Client: An isoleucine on one of the target's loops sits nestled among side chains of my 77-residue minibinder. The target is a DUF4288 domain-containing protein from Bacillales: MPNIKDIELYVPKNRKLNWAFFQETRCMAFLYSRLLPKLNGKENKGIQVFCVESLVYKEQIDRFDSITFNYLPVFVEADVEAFLANTSEEEKKEHALEIVHRGMKLAAHELSWDLSVLEDIYYTIKDLKYENIYPLLKKSSPNKKYTCTILCHHEVKSIDVYLEVKKRNGGVIKKEKLFSVDNTYEQNLFSDYGSLKWILNHKVEFADKDYKTVYTLTFLEKDTPEDLVWRIDKTRK

The minibinder starts as: MSEELKKILKEIKKILEEVESGSKDVPSLIVTVSEEDADELLDEINAIPGYKAFLSPIDPDKPNDFRITLFRKKKES

Backbone model:
Amino acid sequence: MPNIKDIELYVPKNRKLNWAFFQETRCMAFLYSRLLPKLNGKENKGIQVFCVESLVYKEQIDRFDSITFNYLPVFVEADVEAFLANTSEEEKKEHALEIVHRGMKLAAHELSWDLSVLEDIYYTIKDLKYENIYPLLKKSSPNKKYTCTILCHHEVKSIDVYLEVKKRNGGVIKKEKLFSVDNTYEQNLFSDYGSLKWILNHKVEFADKDYKTVYTLTFLEKDTPEDLVWRIDKTRK
Amino acid sequence: MSEELKKILKEIKKILEEVESGSKDVPSLIVTVSEEDADELLDEINAIPGYKAFLSPIDPDKPNDFRITLFRKKKES
Repeated sequence: MPNIKDIELYVPKNRKLNWAFFQETRCMAFLYSRLLPKLNGKENKGIQVFCVESLVYKEQIDRFDSITFNYLPVFVEADVEAFLANTSEEEKKEHALEIVHRGMKLAAHELSWDLSVLEDIYYTIKDLKYENIYPLLKKSSPNKKYTCTILCHHEVKSIDVYLEVKKRNGGVIKKEKLFSVDNTYEQNLFSDYGSLKWILNHKVEFADKDYKTVYTLTFLEKDTPEDLVWRIDKTRK
Repeated sequence: MSEELKKILKEIKKILEEVESGSKDVPSLIVTVSEEDADELLDEINAIPGYKAFLSPIDPDKPNDFRITLFRKKKES
């Protein structure tokens, strides 16, 4: 029996709103899903949270069994238009978390999960101030002195991609934003970028899968060991 | 109706037959159709007695890829 790995939010009655809604809630749906422990999905690998204006719509559907293809559907009442019209990103993150959490509590009832697990996730996200930051790729230099991490800052309307270098037994010595994407479905980013390589101990390359775009970080040492200089070059084909 | 849409509908009807026979094999049901064909597909599935469907876009970079969620009328026991 699979564990639940994914949470998706949808608007079944309005495909135009559904597109924007999926994108703008993905930061919280993905953050919540990243924090999931092993929860028995029975036949399901994910939860689909269907957002409706009135639960009367759910009552009309309740006379049907779902033929799920790896996802358990649950129904949550939400004002999608008000969510999309809100200009405060923090308020949108808060609202998205509430919708995800309500959907996951309904799933817990159906799948007999311990609700305290979900409450822990909910408050963890609040303690994180709704920040969804995670690695795309991570590689240590051959001499193990440095670790390069490609970090994603997953926001309401963008994923911001950073290159971070840490020294072993030390802190961050370089962090630089490389680009942003307005596609907030992280699986596309994961599928497009898969190469992070060290070339000796002084150069690291980050590239998309087709090597159409390559970012190269090169370390330039000066006269003293404390004076490490960094340069990032972008190459396009 | 396009030939691509006819093939998709045939595949969906085959899946529904497997569901009615009690199959537990749950394939991934992601289809690639235009917006016009997506609306027609939805109308055709919703016209099948005892079933209802929703189409959900799943990838903003692939706007013609949809996940199909199917609902079957509960059998009286």

Consultant: That is the target's Ile67, which meets binder Val19, Tyr51, Leu70 and Arg72. Nearby, the binder's third strand pairs with the target's backbone. Every structure and binding effect here is computed, not measured.

Client: What does Asp61Phe do, in a binder loop?

Consultant: Predicted binding is about unchanged, so the starting sequence remains the working design. The aspartate hydrogen-bonds to target Asn183, which phenylalanine's side chain cannot do. The variant has no reliable placement, leaving the tie unexplained.

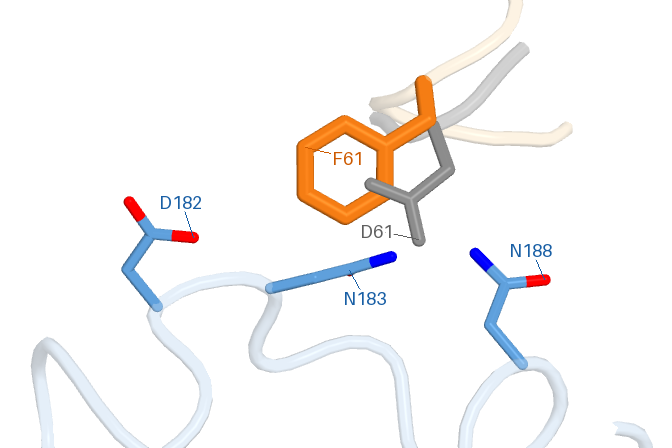
Asp61Phe near target Asp182, Asn183 and Asn188, with the old side chain gray, the new one orange and target residues blue. The close-ups each come from a single predicted structure, whose polar contacts are dashed; some don't hold up in repeat predictions, and the text doesn't count them.

Client: And Phe71His, on the third strand?

Consultant: It ranks worse and is dropped. Phenylalanine rests against target Ile61, Phe64 and Ser66. The histidine's position is uncertain, but a polar ring plausibly suits this largely greasy patch less well.

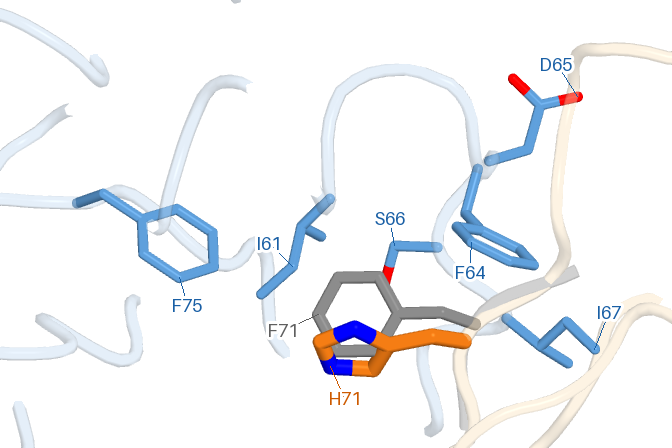
Phe71His laid onto the earlier design's pose, near target Ile61, Phe64, Ser66 and Phe75.

Client: How does Pro57Asp fare, on the second strand?

Consultant: It underperforms in silico and is set aside. Proline lies against target Asn18 and Trp19. The variant cannot be docked with confidence, though trading a rigid, nonpolar ring for a charge beside tryptophan may be the cost.

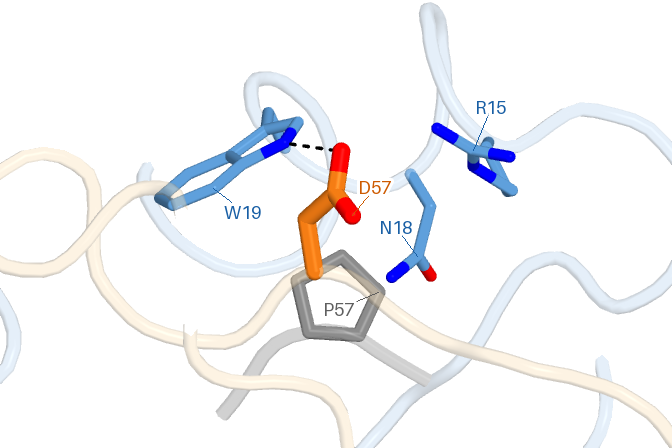
Pro57Asp beside target Arg15, Asn18 and Trp19.

Client: What about Glu35Ile, in the second helix?

Consultant: It scores about level, and Glu35 stays. The glutamate only grazes target Arg15 here and isoleucine makes no lasting contact, so there seems little to lose.

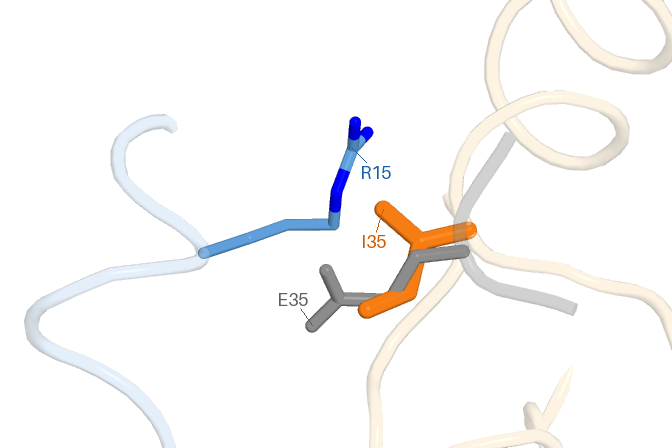
Glu35Ile near target Arg15.

Client: Suppose Lys52Arg, Asp59Asn and Lys73Glu come together?

Consultant: Predicted binding is greatly improved, and this becomes the working design. On the second strand, Lys52 only brushes target Tyr57, whereas arginine packs against target Phe64. Loop residue Asn59 keeps the aspartate's contact with target Tyr185 and hydrogen bond to Asn188. On the third strand, Glu73 still touches target Phe64 but no longer puts a positive charge near Arg63. Binder Val26 and Ser28 also gain backbone hydrogen bonds with target Phe69. No single mutation can take the credit.

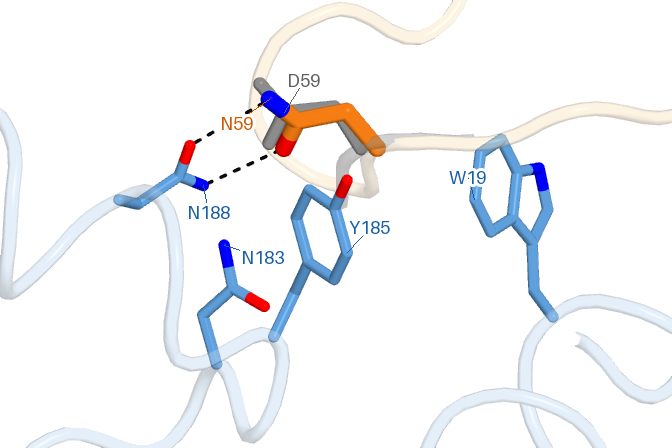
Asp59Asn among target Trp19, Asn183, Tyr185 and Asn188.

Client: What happens with Val26Phe, in the loop before the first strand?

Consultant: It scores below the working design, so valine stays. Val26 forms backbone hydrogen bonds with target Ile67 and Phe69. Phenylalanine leans on target Ile67 and Thr68, but those bonds vanish, as does the one from binder Ser28. Binder Val19 and Tyr51 also lose Ile67. The bulky ring probably disturbs the backbone pairing.

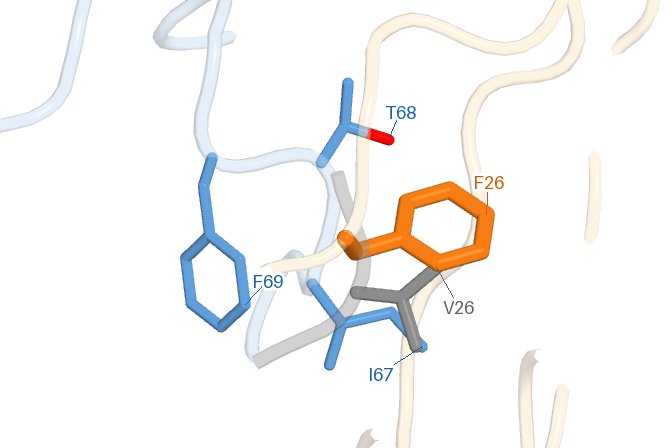
Val26Phe beside target Ile67, Thr68 and Phe69.

Client: And next door, Asp25Gly?

Consultant: This variant outperforms the working design in silico and replaces it. Aspartate packs against target Phe69, while glycine hardly reaches it or Ile67. However, binder Ser28 gains a hydrogen bond to Phe69's backbone. Glycine's flexibility may let the loop settle more comfortably.

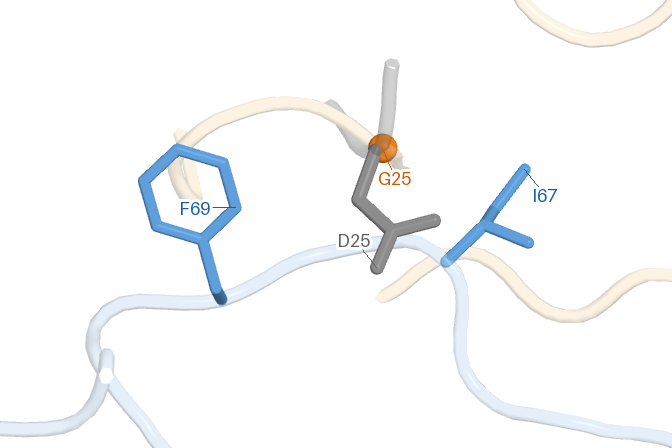
Asp25Gly near target Ile67 and Phe69.

Client: How about Phe71Met?

Consultant: It ranks better and is carried forward. Methionine touches the same target residues that phenylalanine does by now: Phe64, Asp65, Ser66, Pro73 and Phe75. Elsewhere, binder Lys74 gains a salt bridge with target Asp65, and binder Pro60 picks up target Phe22 and Tyr185, though a little packing is lost at other spots. A flexible, nonpolar chain may adapt to this patch without bringing histidine's polarity.

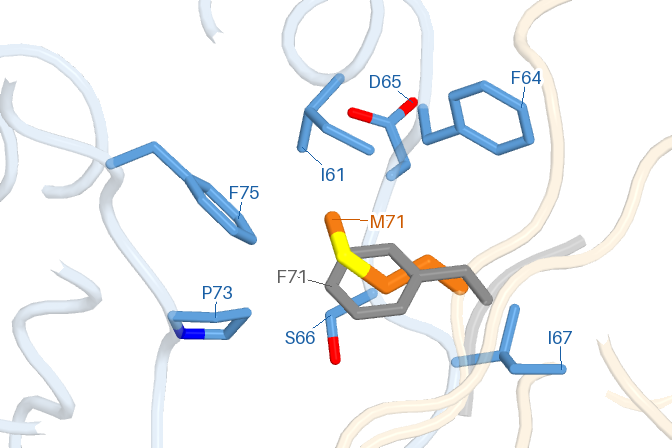
Phe71Met among target Phe64, Asp65, Ser66, Pro73 and Phe75.

Client: What of the loop mutations Val26Pro, Pro27Lys and Lys62Asn combined?

Consultant: Predicted binding is sharply reduced, and none is kept. Pro26 retains the backbone bond with target Phe69 but loses the one with Ile67. Lys27 only skims Phe69, where proline packs, and binder Ser28 loses its hydrogen bonds to that residue. Binder position 62 has no stable contact either way. A loosened loop is a plausible cause, but this variant cannot apportion blame.

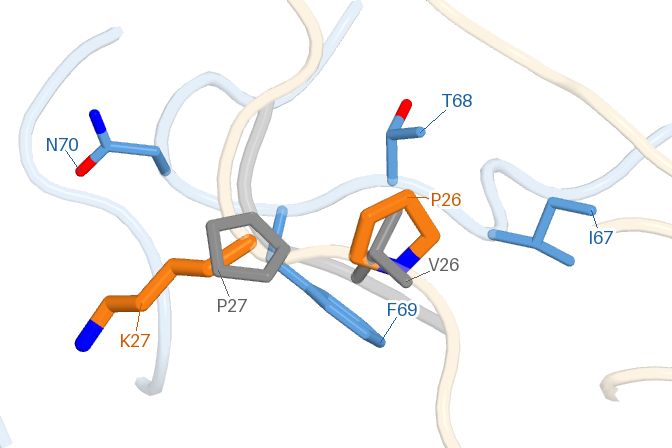
Val26Pro and Pro27Lys along target Ile67, Thr68, Phe69 and Asn70.

Client: Does Ser28Glu, in the same loop as Val26, change anything?

Consultant: The ranking is essentially the same, so serine stays. Glutamate preserves the backbone pairing with target Phe69 and exchanges serine's additional bond there for one to target Asn70, apparently an even trade.

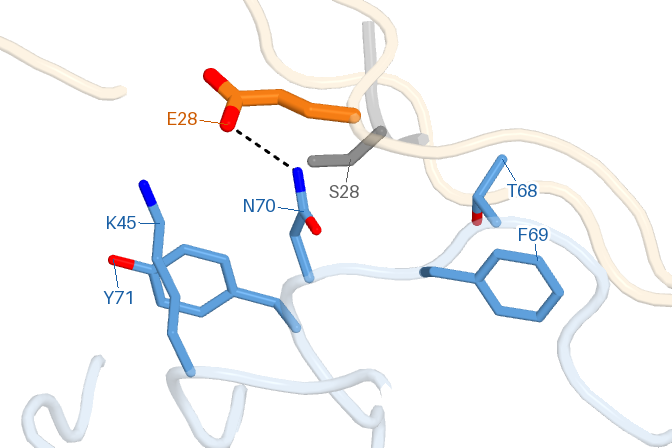
Ser28Glu near target Thr68, Phe69 and Asn70.

Client: And Val26Pro alone?

Consultant: It scores about the same and is not adopted. Proline, lacking an amide hydrogen, gives up the bond to target Ile67, but keeps the one to Phe69 and packs on Thr68. Unlike with phenylalanine, binder Ser28 holds its bonds, which may explain the tolerance.

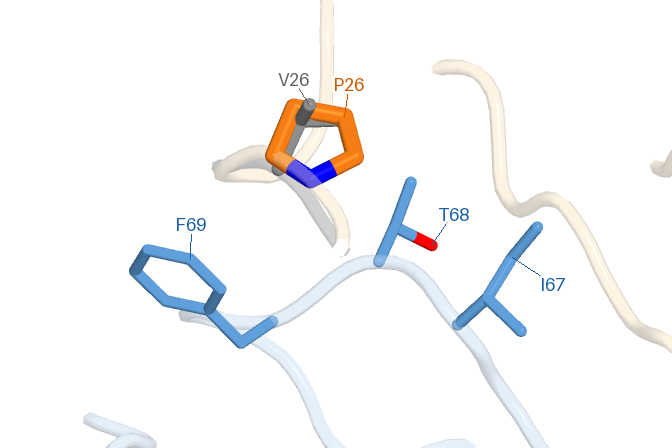
Val26Pro beside target Ile67, Thr68 and Phe69.

Client: What does Ile68Val do, on the third strand?

Consultant: Predicted binding is effectively unchanged, and isoleucine remains. Both side chains make only glancing contact with target Thr68, so the missing carbon probably matters little.

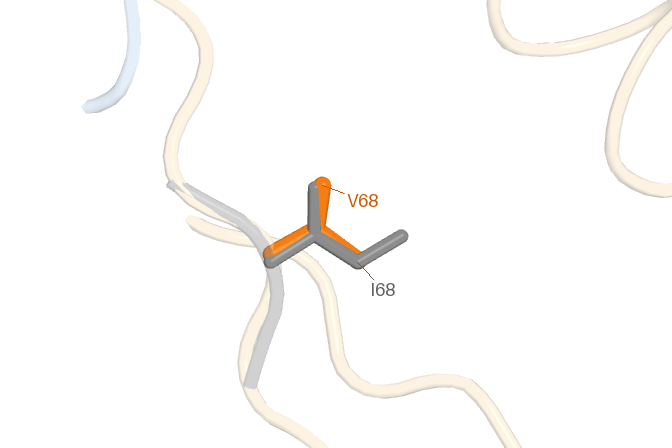
Ile68Val, with no target residue close enough to be drawn.

Client: How do Glu35Asn, Ile58Leu and Glu73Gln fare together?

Consultant: They rank roughly level with the working design, which stands. Glu35 now has a salt bridge with target Arg15; asparagine loses it but keeps a backbone hydrogen bond. Loop residue 58 only brushes target Trp19, Phe22 and Tyr185 in either form, and Gln73 still packs on target Phe64. Neither acid appears essential, though opposing effects could cancel.

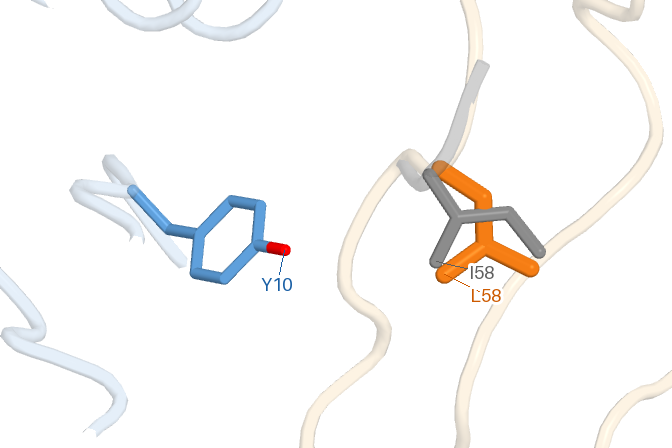
Ile58Leu near target Tyr10.

Client: And Pro27Lys by itself?

Consultant: It performs about equally in silico, so proline is retained. The packing shifts from target Phe69 to Asn70. Since Val26Pro is also tolerated alone, the earlier sharp drop may arise from combining them, or involve Lys62Asn, which is never isolated.

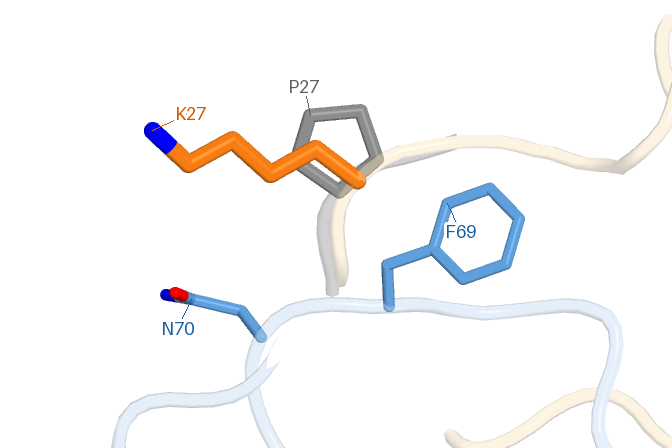
Pro27Lys beside target Phe69 and Asn70.

Client: What about Ser56Thr, on the second strand?

Consultant: It scores much the same, and serine stays. Both touch target Tyr10. Threonine loses the hydrogen bond to target Gln48 but reaches Phe50, so added packing may offset the lost bond.

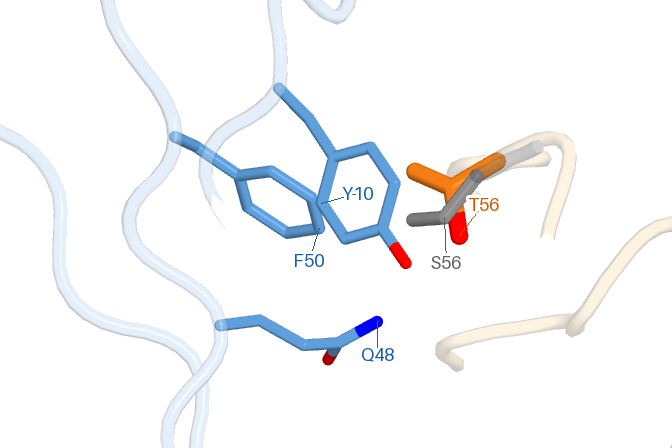
Ser56Thr among target Tyr10, Gln48 and Phe50.

Client: What does reversing the charge with Glu73Arg do?

Consultant: Predicted binding is about unchanged, so glutamate remains. Arginine likewise packs against target Phe64. Charge here seems unimportant, which cautions against crediting the earlier large gain to relieved repulsion from target Arg63.

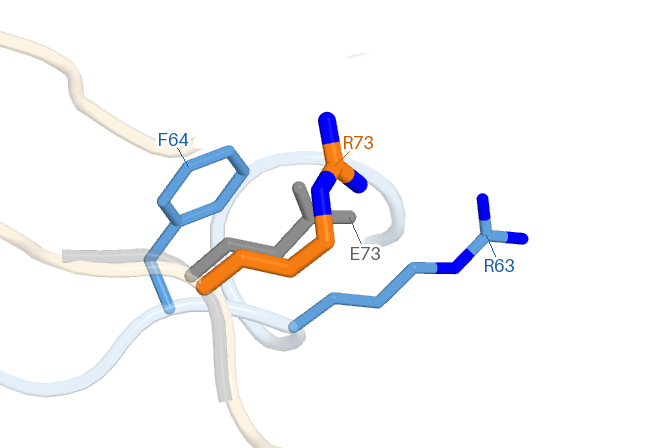
Glu73Arg near target Arg63 and Phe64.

Client: Which design comes out best overall?

Consultant: The one carrying Asp25Gly, Lys52Arg, Asp59Asn, Phe71Met and Lys73Glu. It ranks far better than the start, with a confidently predicted interface: MSEELKKILKEIKKILEEVESGSKGVPSLIVTVSEEDADELLDEINAIPGYRAFLSPINPDKPNDFRITLMREKKES

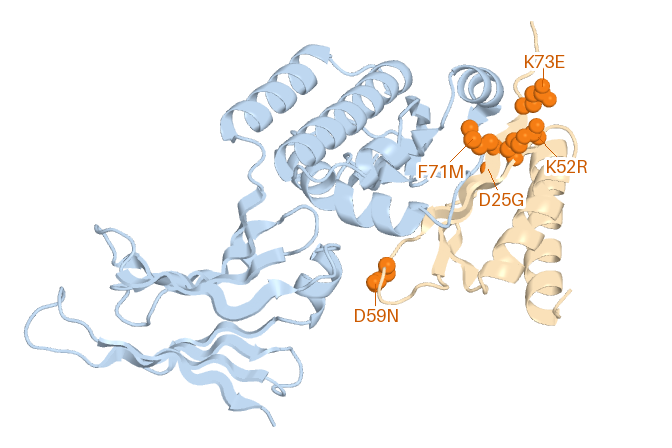
The final complex, with the target pale blue, the binder pale orange and side chains that differ from the start as orange spheres.

Client: So what does this target want from a binder?

Consultant: The predictions favor backbone pairing backed by nonpolar packing. Binder residues 26, 28, 70, 72 and 74 pair with the target stretch from Arg63 to Phe69, while binder Val19, Tyr51 and Leu70 surround its Ile67. Glycine is favored at binder position 25, and flexible, nonpolar methionine at 71, against target Phe64, Pro73 and Phe75. Binder Phe54 covers target Phe50 and Ile61, and Pro57 and Pro60 rest on target Trp19. Arg52, Asn59 and Glu73 are supported as a set, although position 73 accepts long side chains of either charge.

The predictions disfavor histidine at binder position 71, aspartate at 57, a bulky ring at 26, and combining Val26Pro, Pro27Lys and Lys62Asn. The substitutions tried at peripheral binder positions such as 35, 58 and 68 make little computed difference.